A four-helix minibinder against a Bacillales response regulator

A phenylalanine at the end of a helix, flanked by a leucine and a histidine, was the most distinctive residue of this site. It belonged to the target, a DNA-binding response regulator from Bacillales, possibly represented here by a single domain. The binder had 85 residues. Every structure and binding outcome below was predicted by computation, and none was measured.

Target sequence: MGFSEDYQTFMHTHLQARTGERLRRLQEGHKHAERLFLKQVWWPLFHQFSYLYPEYEVHDFKDGQRFLDFAYIRPGIRICLEIDGYGPHLKNISRWQFSDSLERQNQLVIDGWTVIRFSYDQVKEKPRRCQQIVQQVIARWLGDELDQTSLSLVEKEVLRLAIRKGEVIKS

Starting binder sequence: GEEEIAEFMIKMLMAVINPKYIAKLLRRLIKAFRRLLKENGNKAKYLKELIKLTEKFLREIERDGMVTYEDIKDFVRKLMDILFN

Computed backbone of the complex, before any changes:
Amino acid sequence: MGFSEDYQTFMHTHLQARTGERLRRLQEGHKHAERLFLKQVWWPLFHQFSYLYPEYEVHDFKDGQRFLDFAYIRPGIRICLEIDGYGPHLKNISRWQFSDSLERQNQLVIDGWTVIRFSYDQVKEKPRRCQQIVQQVIARWLGDELDQTSLSLVEKEVLRLAIRKGEVIKS
Amino acid sequence: GEEEIAEFMIKMLMAVINPKYIAKLLRRLIKAFRRLLKENGNKAKYLKELIKLTEKFLREIERDGMVTYEDIKDFVRKLMDILFN
């Protein structure tokens, strides 16, 4: 299936699971930059959106409810993915807004999130580098014996087929 | 059949999505294909094709430091083409 179909399913699933402010945030907060990230960075890597949550609600000790652009969550893994610095709004950021952004990131790190941030321009112009970063950060938690078992199954099947083809040719 | 085997291989490789581990698998495959080629008296053209395909994919992973779904899908489909046709 293609990106557009899977993206629509992904968004539909998360929209239907929400009410109130969480629903409104997903409807209004998931914008062009976030869709571009999924299309140019995430989808080319994985062709699926498993474990990825758009406009994910977290609670800050001071400010209460906050929403992450994306959360990637698996057992033992909490990665916050943000697309920042979009277009003409950058010139209007106050010193206070900048300081608040740093404090937000620090609090997420304290709360156990791995925080990965991309600029909109990086996603648009250097999607391949963004793909490398996403793959590297997720790979930090992958590499247990289950991963080696999956590769061993592939190796066994390829060799079985290669030997079988040799037998067919000789017949 | 062939499509079911291809889907299985893509699923298993995507479960790992780690270029270092996939590169390790490819190196093991190249070694095994070369052993099979030697055992068949170097007449098995399909084994030479398998080695060439697998070495190319390994070089691309090492050059890029990454691997995507489309890279894996392309490799598996070309692999199946050699093995079944």

That phenylalanine, the target's F46, lay against the binder's M14 and I17. Much of the remaining interface ran along a target helix bearing V154, V158, L159 and L161, which met hydrophobic side chains from binder helices 1, 2 and 4. A more polar patch included the target's R128, Q132 and Q135. Each trial edited the template, meaning the best design so far, and was compared with it.

In trial 1, the binder with L to Q at position 13, E to A at position 70, L to N at position 83 and F to L at position 84 was predicted to underperform the template by a wide margin. The variant could not be placed reliably on the target. In the template, L13 had rested on the target's V154, L83 and F84 had covered its L161, and E70 had hydrogen-bonded to its H47. Burying polar amides against hydrocarbon costs them their bonds to water, so Q13 and N83 were plausible culprits, though neither was tested alone.

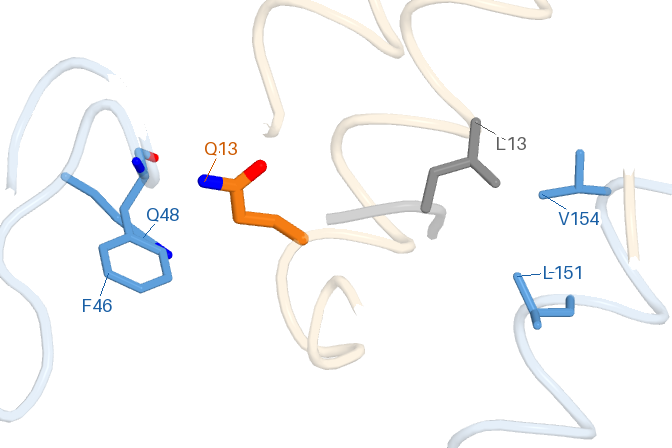
L to Q at position 13, overlaid on the earlier pose near target F46, L151 and V154, with the old side chain gray, the new one orange and target residues blue. Here and below, any dashes link polar atoms that lie close in one sampled model; the text goes by what most predictions agree on, which may be fewer bonds.

Trial 2 made the edits I to T at position 5, K to R at position 20, D to E at position 64 and E to N at position 70. The predicted outcome for binding was an improvement. E64, on helix 3, kept the salt bridge to the target's R128 and the backbone hydrogen bond to its Q132. T5 only grazed the target's L161, N70 gave up the hydrogen bond to its H47, and position 20 made no lasting contact either way. Glutamate's longer reach may have suited the arginine, but the contacts did not explain the gain. This variant became the template.

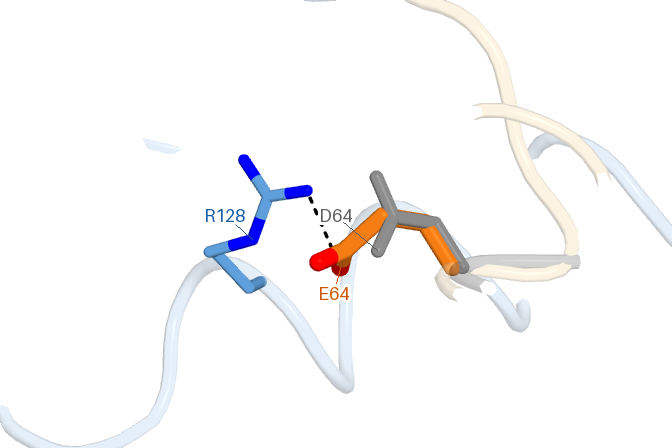
D to E at position 64, beside target R128.

For trial 3, with M to R at position 9, M to H at position 12, V to I at position 67 and L to K at position 79, predicted binding was sharply down. No dependable pose emerged. The helix 1 methionines had lain along the target's S150, V154, E157 and V158, and L79 had brushed V158 from helix 4. Charged and polar groups probably suited this largely greasy surface poorly. V67 had bonded to the target's Q135 through its backbone, which isoleucine could in principle also do.

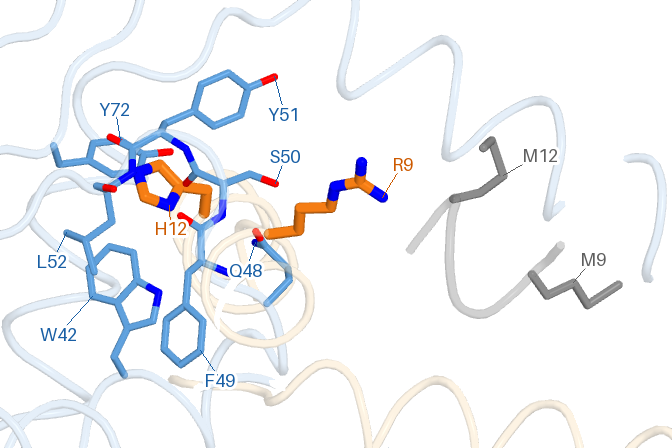
M to H at position 12 and M to R at position 9, overlaid on the earlier pose with target W42, F49, Y51 and Y72 among the residues drawn.

The binder in trial 4, with L to K at position 29 and E to I at position 64, was expected to fall far short of the template. Its placement on the target was uncertain. L29, on helix 2, had nestled among the target's E155, V158 and L159, where a lysine risked burying its charge despite the nearby glutamate. Isoleucine at position 64 could not form a salt bridge with the target's R128. Either loss could have contributed.

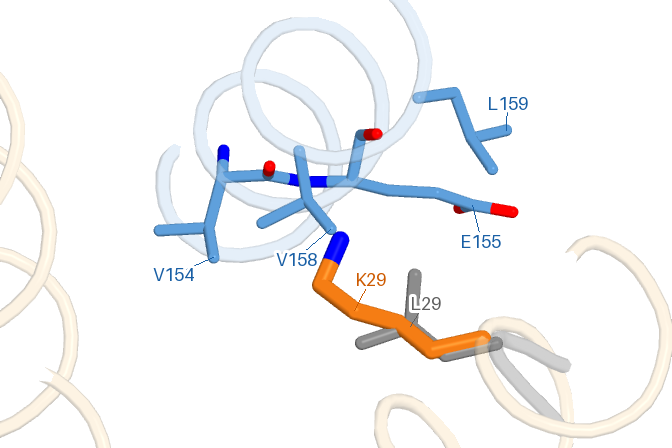
L to K at position 29, overlaid on the earlier pose near target V154, E155, V158 and L159.

Trial 5 brought three edits to helix 1: F to M at position 8, L to I at position 13 and A to E at position 15. The computed outcome was essentially no change, and the template stayed. I13 still met the target's V154, suggesting that another aliphatic side chain could serve there. M8 let go of the target's L153, but the binder's M12 picked up that contact, perhaps compensating. E15, like the alanine before it, only skimmed the target.

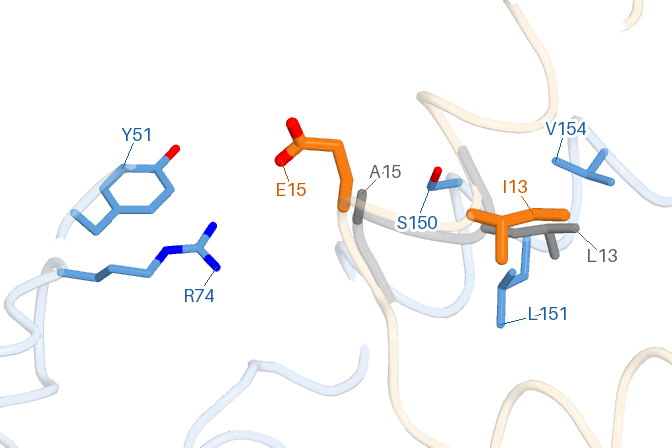
L to I at position 13 and A to E at position 15, with target R74, S150, L151 and V154.

In trial 6, the prediction for I to K at position 17, P to A at position 19, L to I at position 25 and E to I at position 64 was that binding went steeply down. K17, in the loop after helix 1, retained the target's F46 and reached its I138 and L142, but this set a charged residue among hydrophobic ones. A19 largely withdrew from the target's Q135, I25 lost its V154, and I64 lost the salt bridge to its R128. Both variants with I64 had now fared badly, which hinted that the acid mattered.

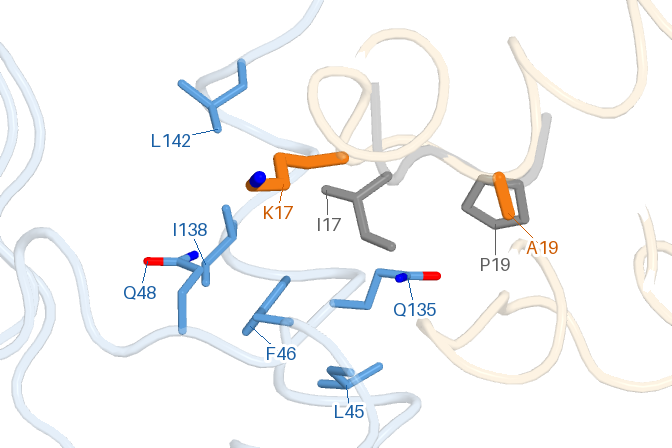
I to K at position 17 and P to A at position 19, with target F46, Q135, I138 and L142.

Trial 7's binder, with I to G at position 17, R to L at position 28, L to I at position 36 and Y to K at position 46, was predicted to do far worse than the template. It found no convincing position on the target. The binder's Y46, on helix 3, had lain across the target's A162, K165, G166 and I169 while hydrogen-bonding to the backbone there. Alanine and glycine leave room for a flat ring to approach a helix, and lysine probably fitted that space poorly. The edits also removed the side chain that met the target's F46, broke R28's salt bridge to its E155 and reshaped the contact with its I163.

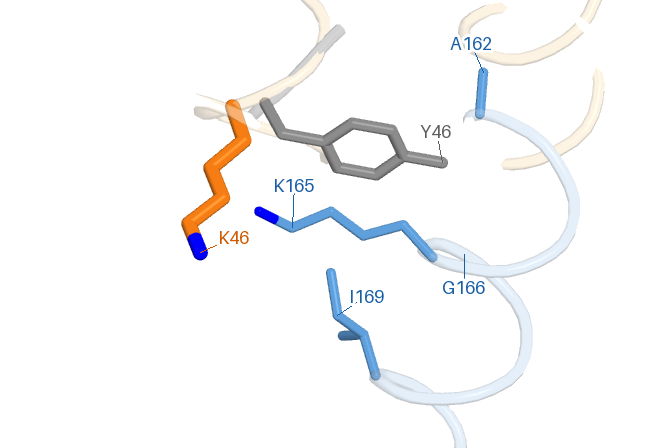
Y to K at position 46, overlaid on the earlier pose near target A162, K165, G166 and I169.

Trial 8 introduced I to N at position 17, N to V at position 18 and Y to L at position 21. The modelled outcome for binding was an improvement. N17 exchanged contact with the target's F46 for hydrogen bonds to its L45 backbone and Q135. A short, neutral amide could apparently satisfy polar partners here in a way that lysine and glycine had not. V18 offered a hydrophobic face to the target's A139, while L21 traded a hydrogen bond to its D144 for contact with G143 and Q148. The binder's R20 now formed a salt bridge with D144. All three edits entered the template, and they shared the credit.

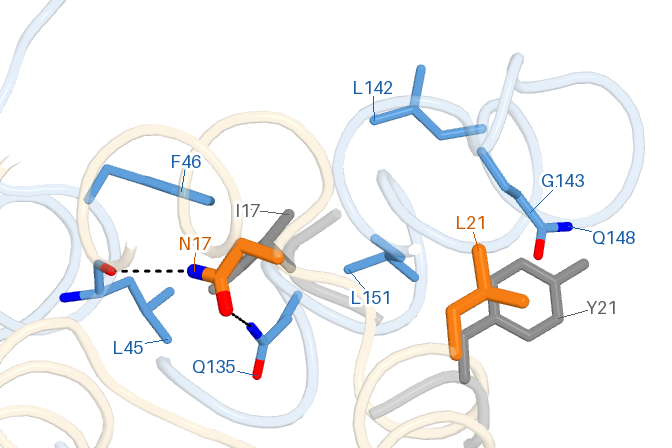
I to N at position 17 and Y to L at position 21, with target L45, F46, Q135, G143 and Q148.

With Y to S at position 46 and T to M at position 68 in trial 9, computed binding was down. S46 touched only the target's K165 and made none of the tyrosine's hydrogen bonds, presumably being too short to span the patch. M68 shifted from the target's L45 to its P44. The binder's N17 and E64 also lost hydrogen bonds, so the weakening was not confined to the edited positions.

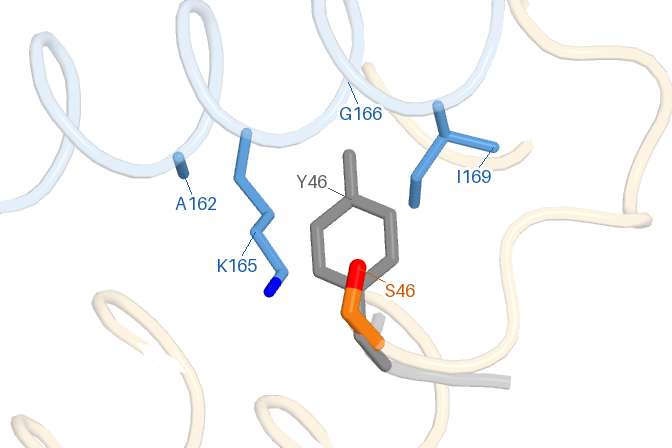
Y to S at position 46, with target A162, K165, G166 and I169.

In trial 10, the binder with M to L at position 9 and L to Q at position 50 was predicted to roughly match the template, which was kept. L9 covered the target's V154, E157 and V158 just as methionine had, suggesting that hydrophobic character mattered more than exact shape. L50, on helix 3, had scarcely reached the target's A162, so little was lost when Q50 made no regular contact.

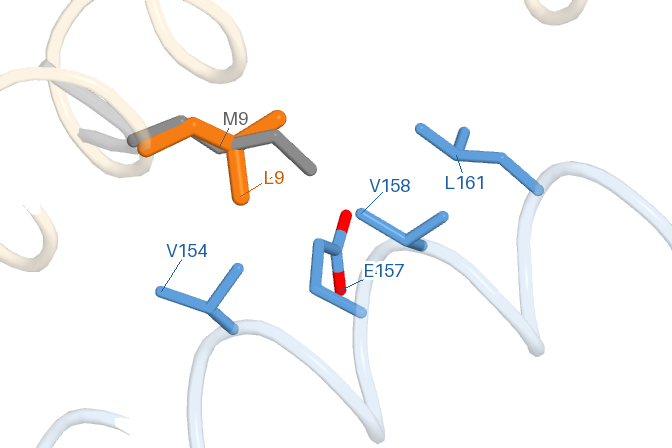
M to L at position 9, with target V154, E157, V158 and L161.

Trial 11 altered helix 4 with Y to L at position 69 and N to A at position 70. The expected outcome for binding was a large decline. L69 still touched the target's H47, but the backbone hydrogen bonds to its P44 and L45 disappeared. Leucine has the same backbone groups as tyrosine, so the ring may have been holding the main chain in place. A70 lost only faint contacts with P44 and H47, though a role for it could not be excluded.

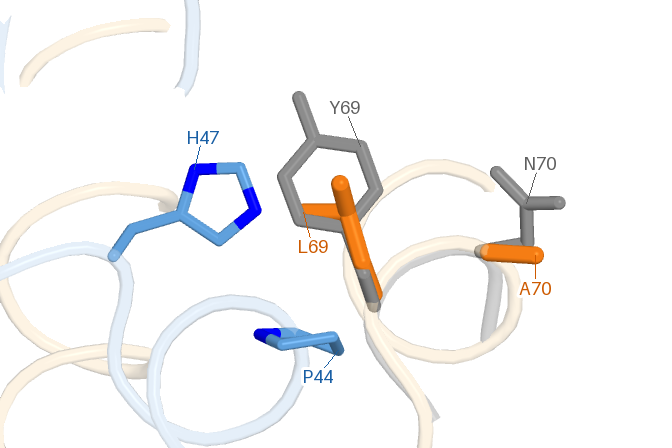
Y to L at position 69 and N to A at position 70, with the old binder overlaid on the new pose near target P44 and H47.

For trial 12, with R to E at position 28, A to L at position 32, Y to L at position 46 and Y to R at position 69, predicted binding was far down. The model gave no trustworthy arrangement of the complex. E28 would have faced the like charge of the target's E155, and L32 added bulk where alanine already met its L159. Both tyrosines were gone too, along with the ring and hydroxyl that had suited the target's A162 and G166. The blame could not be divided.

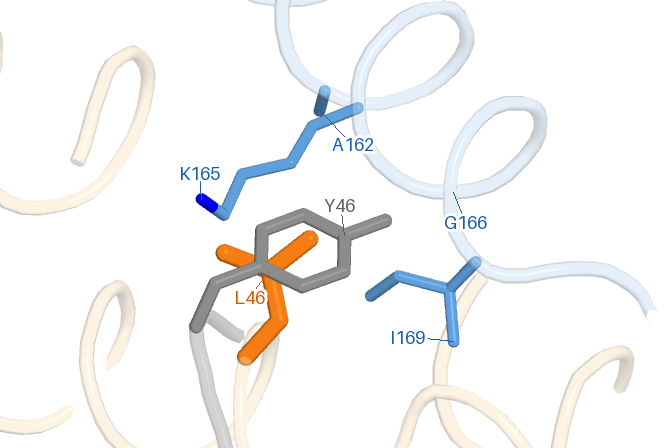
Y to L at position 46, with target A162, K165, G166 and I169.

Trial 13's binder, with M to L at position 9, A to E at position 15, N to M at position 40 and K to A at position 52, was predicted to be about level with the template and did not replace it. L9 again preserved methionine's contacts, and E15 settled against the target's S150. M40, on helix 2, swapped a hydrogen bond to the target's K170 for packing against G166 and K170, possibly an even trade. Position 52 stayed clear of the target.

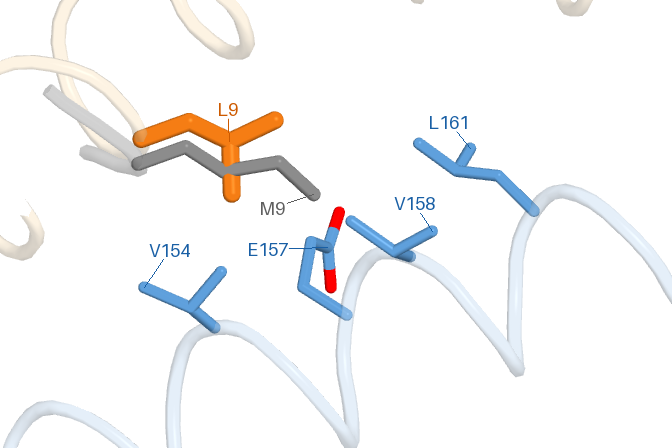
M to L at position 9, shown among target V154, E157, V158 and L161.

Trial 14 paired A to E at position 15 with D to E at position 71. The predicted outcome for binding was an improvement. E15 again lay against the target's S150. On helix 4, D71 had made no persistent contact, whereas E71, one methylene longer, formed a salt bridge with the target's R128 alongside the binder's E64. Since E15 had appeared in two variants without a net gain, E71 was the likelier cause, although it was never tested alone. The binder's L79 and M80 also gained contact with the target's V158 and L161. Both edits joined the template.

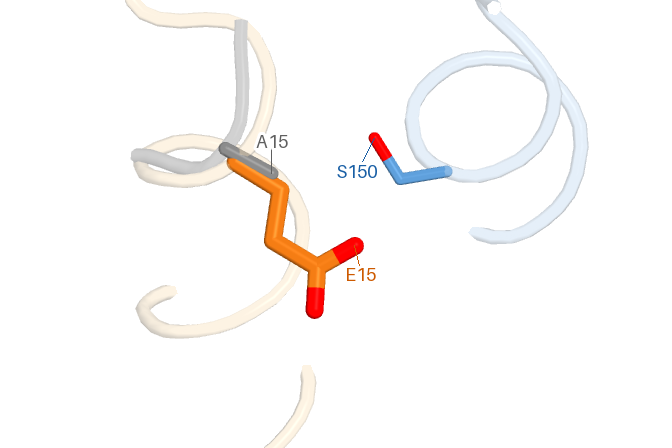
A to E at position 15, beside target S150.

In trial 15, the call for V to I at position 16, P to V at position 19 and A to S at position 32 was that modelled binding went far down. I16 kept the target's L151 but moved from L146 to D147, a poorer partner for a hydrocarbon. V19 drew back from the target's Q135, as alanine had earlier, suggesting that proline's rigid ring helped position the start of helix 2. S32 put a hydroxyl against the target's L159, and the binder's L29 lost its contact with that leucine.

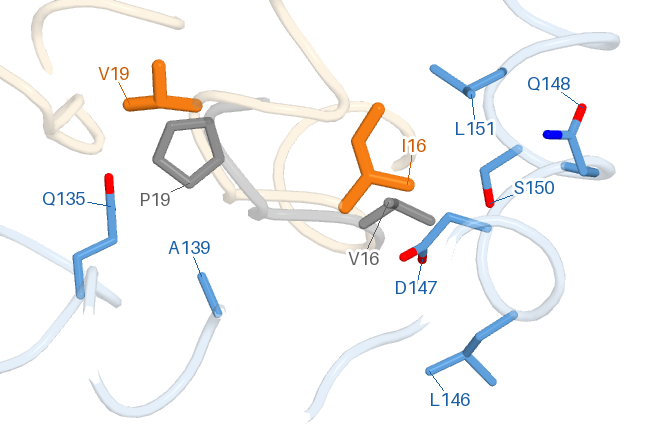
V to I at position 16 and P to V at position 19, with target Q135, L146, D147 and L151.

The best design overall came from trial 14 and carried the edits of trials 2, 8 and 14. It was predicted to bind far better than the starting binder, with a confidently modelled interface.

Final binder sequence: GEEETAEFMIKMLMEVNVPRLIAKLLRRLIKAFRRLLKENGNKAKYLKELIKLTEKFLREIEREGMVTYNEIKDFVRKLMDILFN

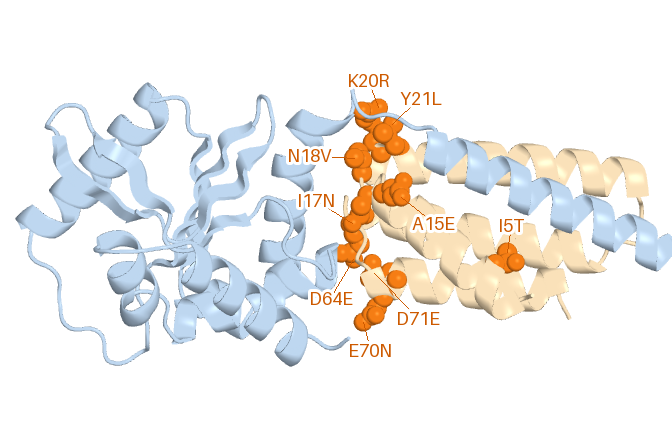
The whole final complex, with the target pale blue, the binder pale orange and side chains that differ from the start as orange spheres.

Taken together, the predictions favored hydrophobic side chains at binder positions 9, 12, 13, 25, 29, 83 and 84, covering the target helix from V154 to A162. Conservative swaps at 9 and 13 were tolerated. They favored tyrosine at binder position 46 against the target's A162 and G166, and at position 69 beside its H47. Around the polar contacts, they favored glutamates at 64 and 71 for the target's R128, arginine at 28 for its E155, and asparagine at 17 for its L45 backbone and Q135, followed by V18, P19 and L21. They disfavored polar or charged groups on the hydrophobic face, loss of either tyrosine or those salt bridges, and replacement of P19 or the small A32. Because every trial combined edits, these preferences were inferences, firmest where several variants agreed.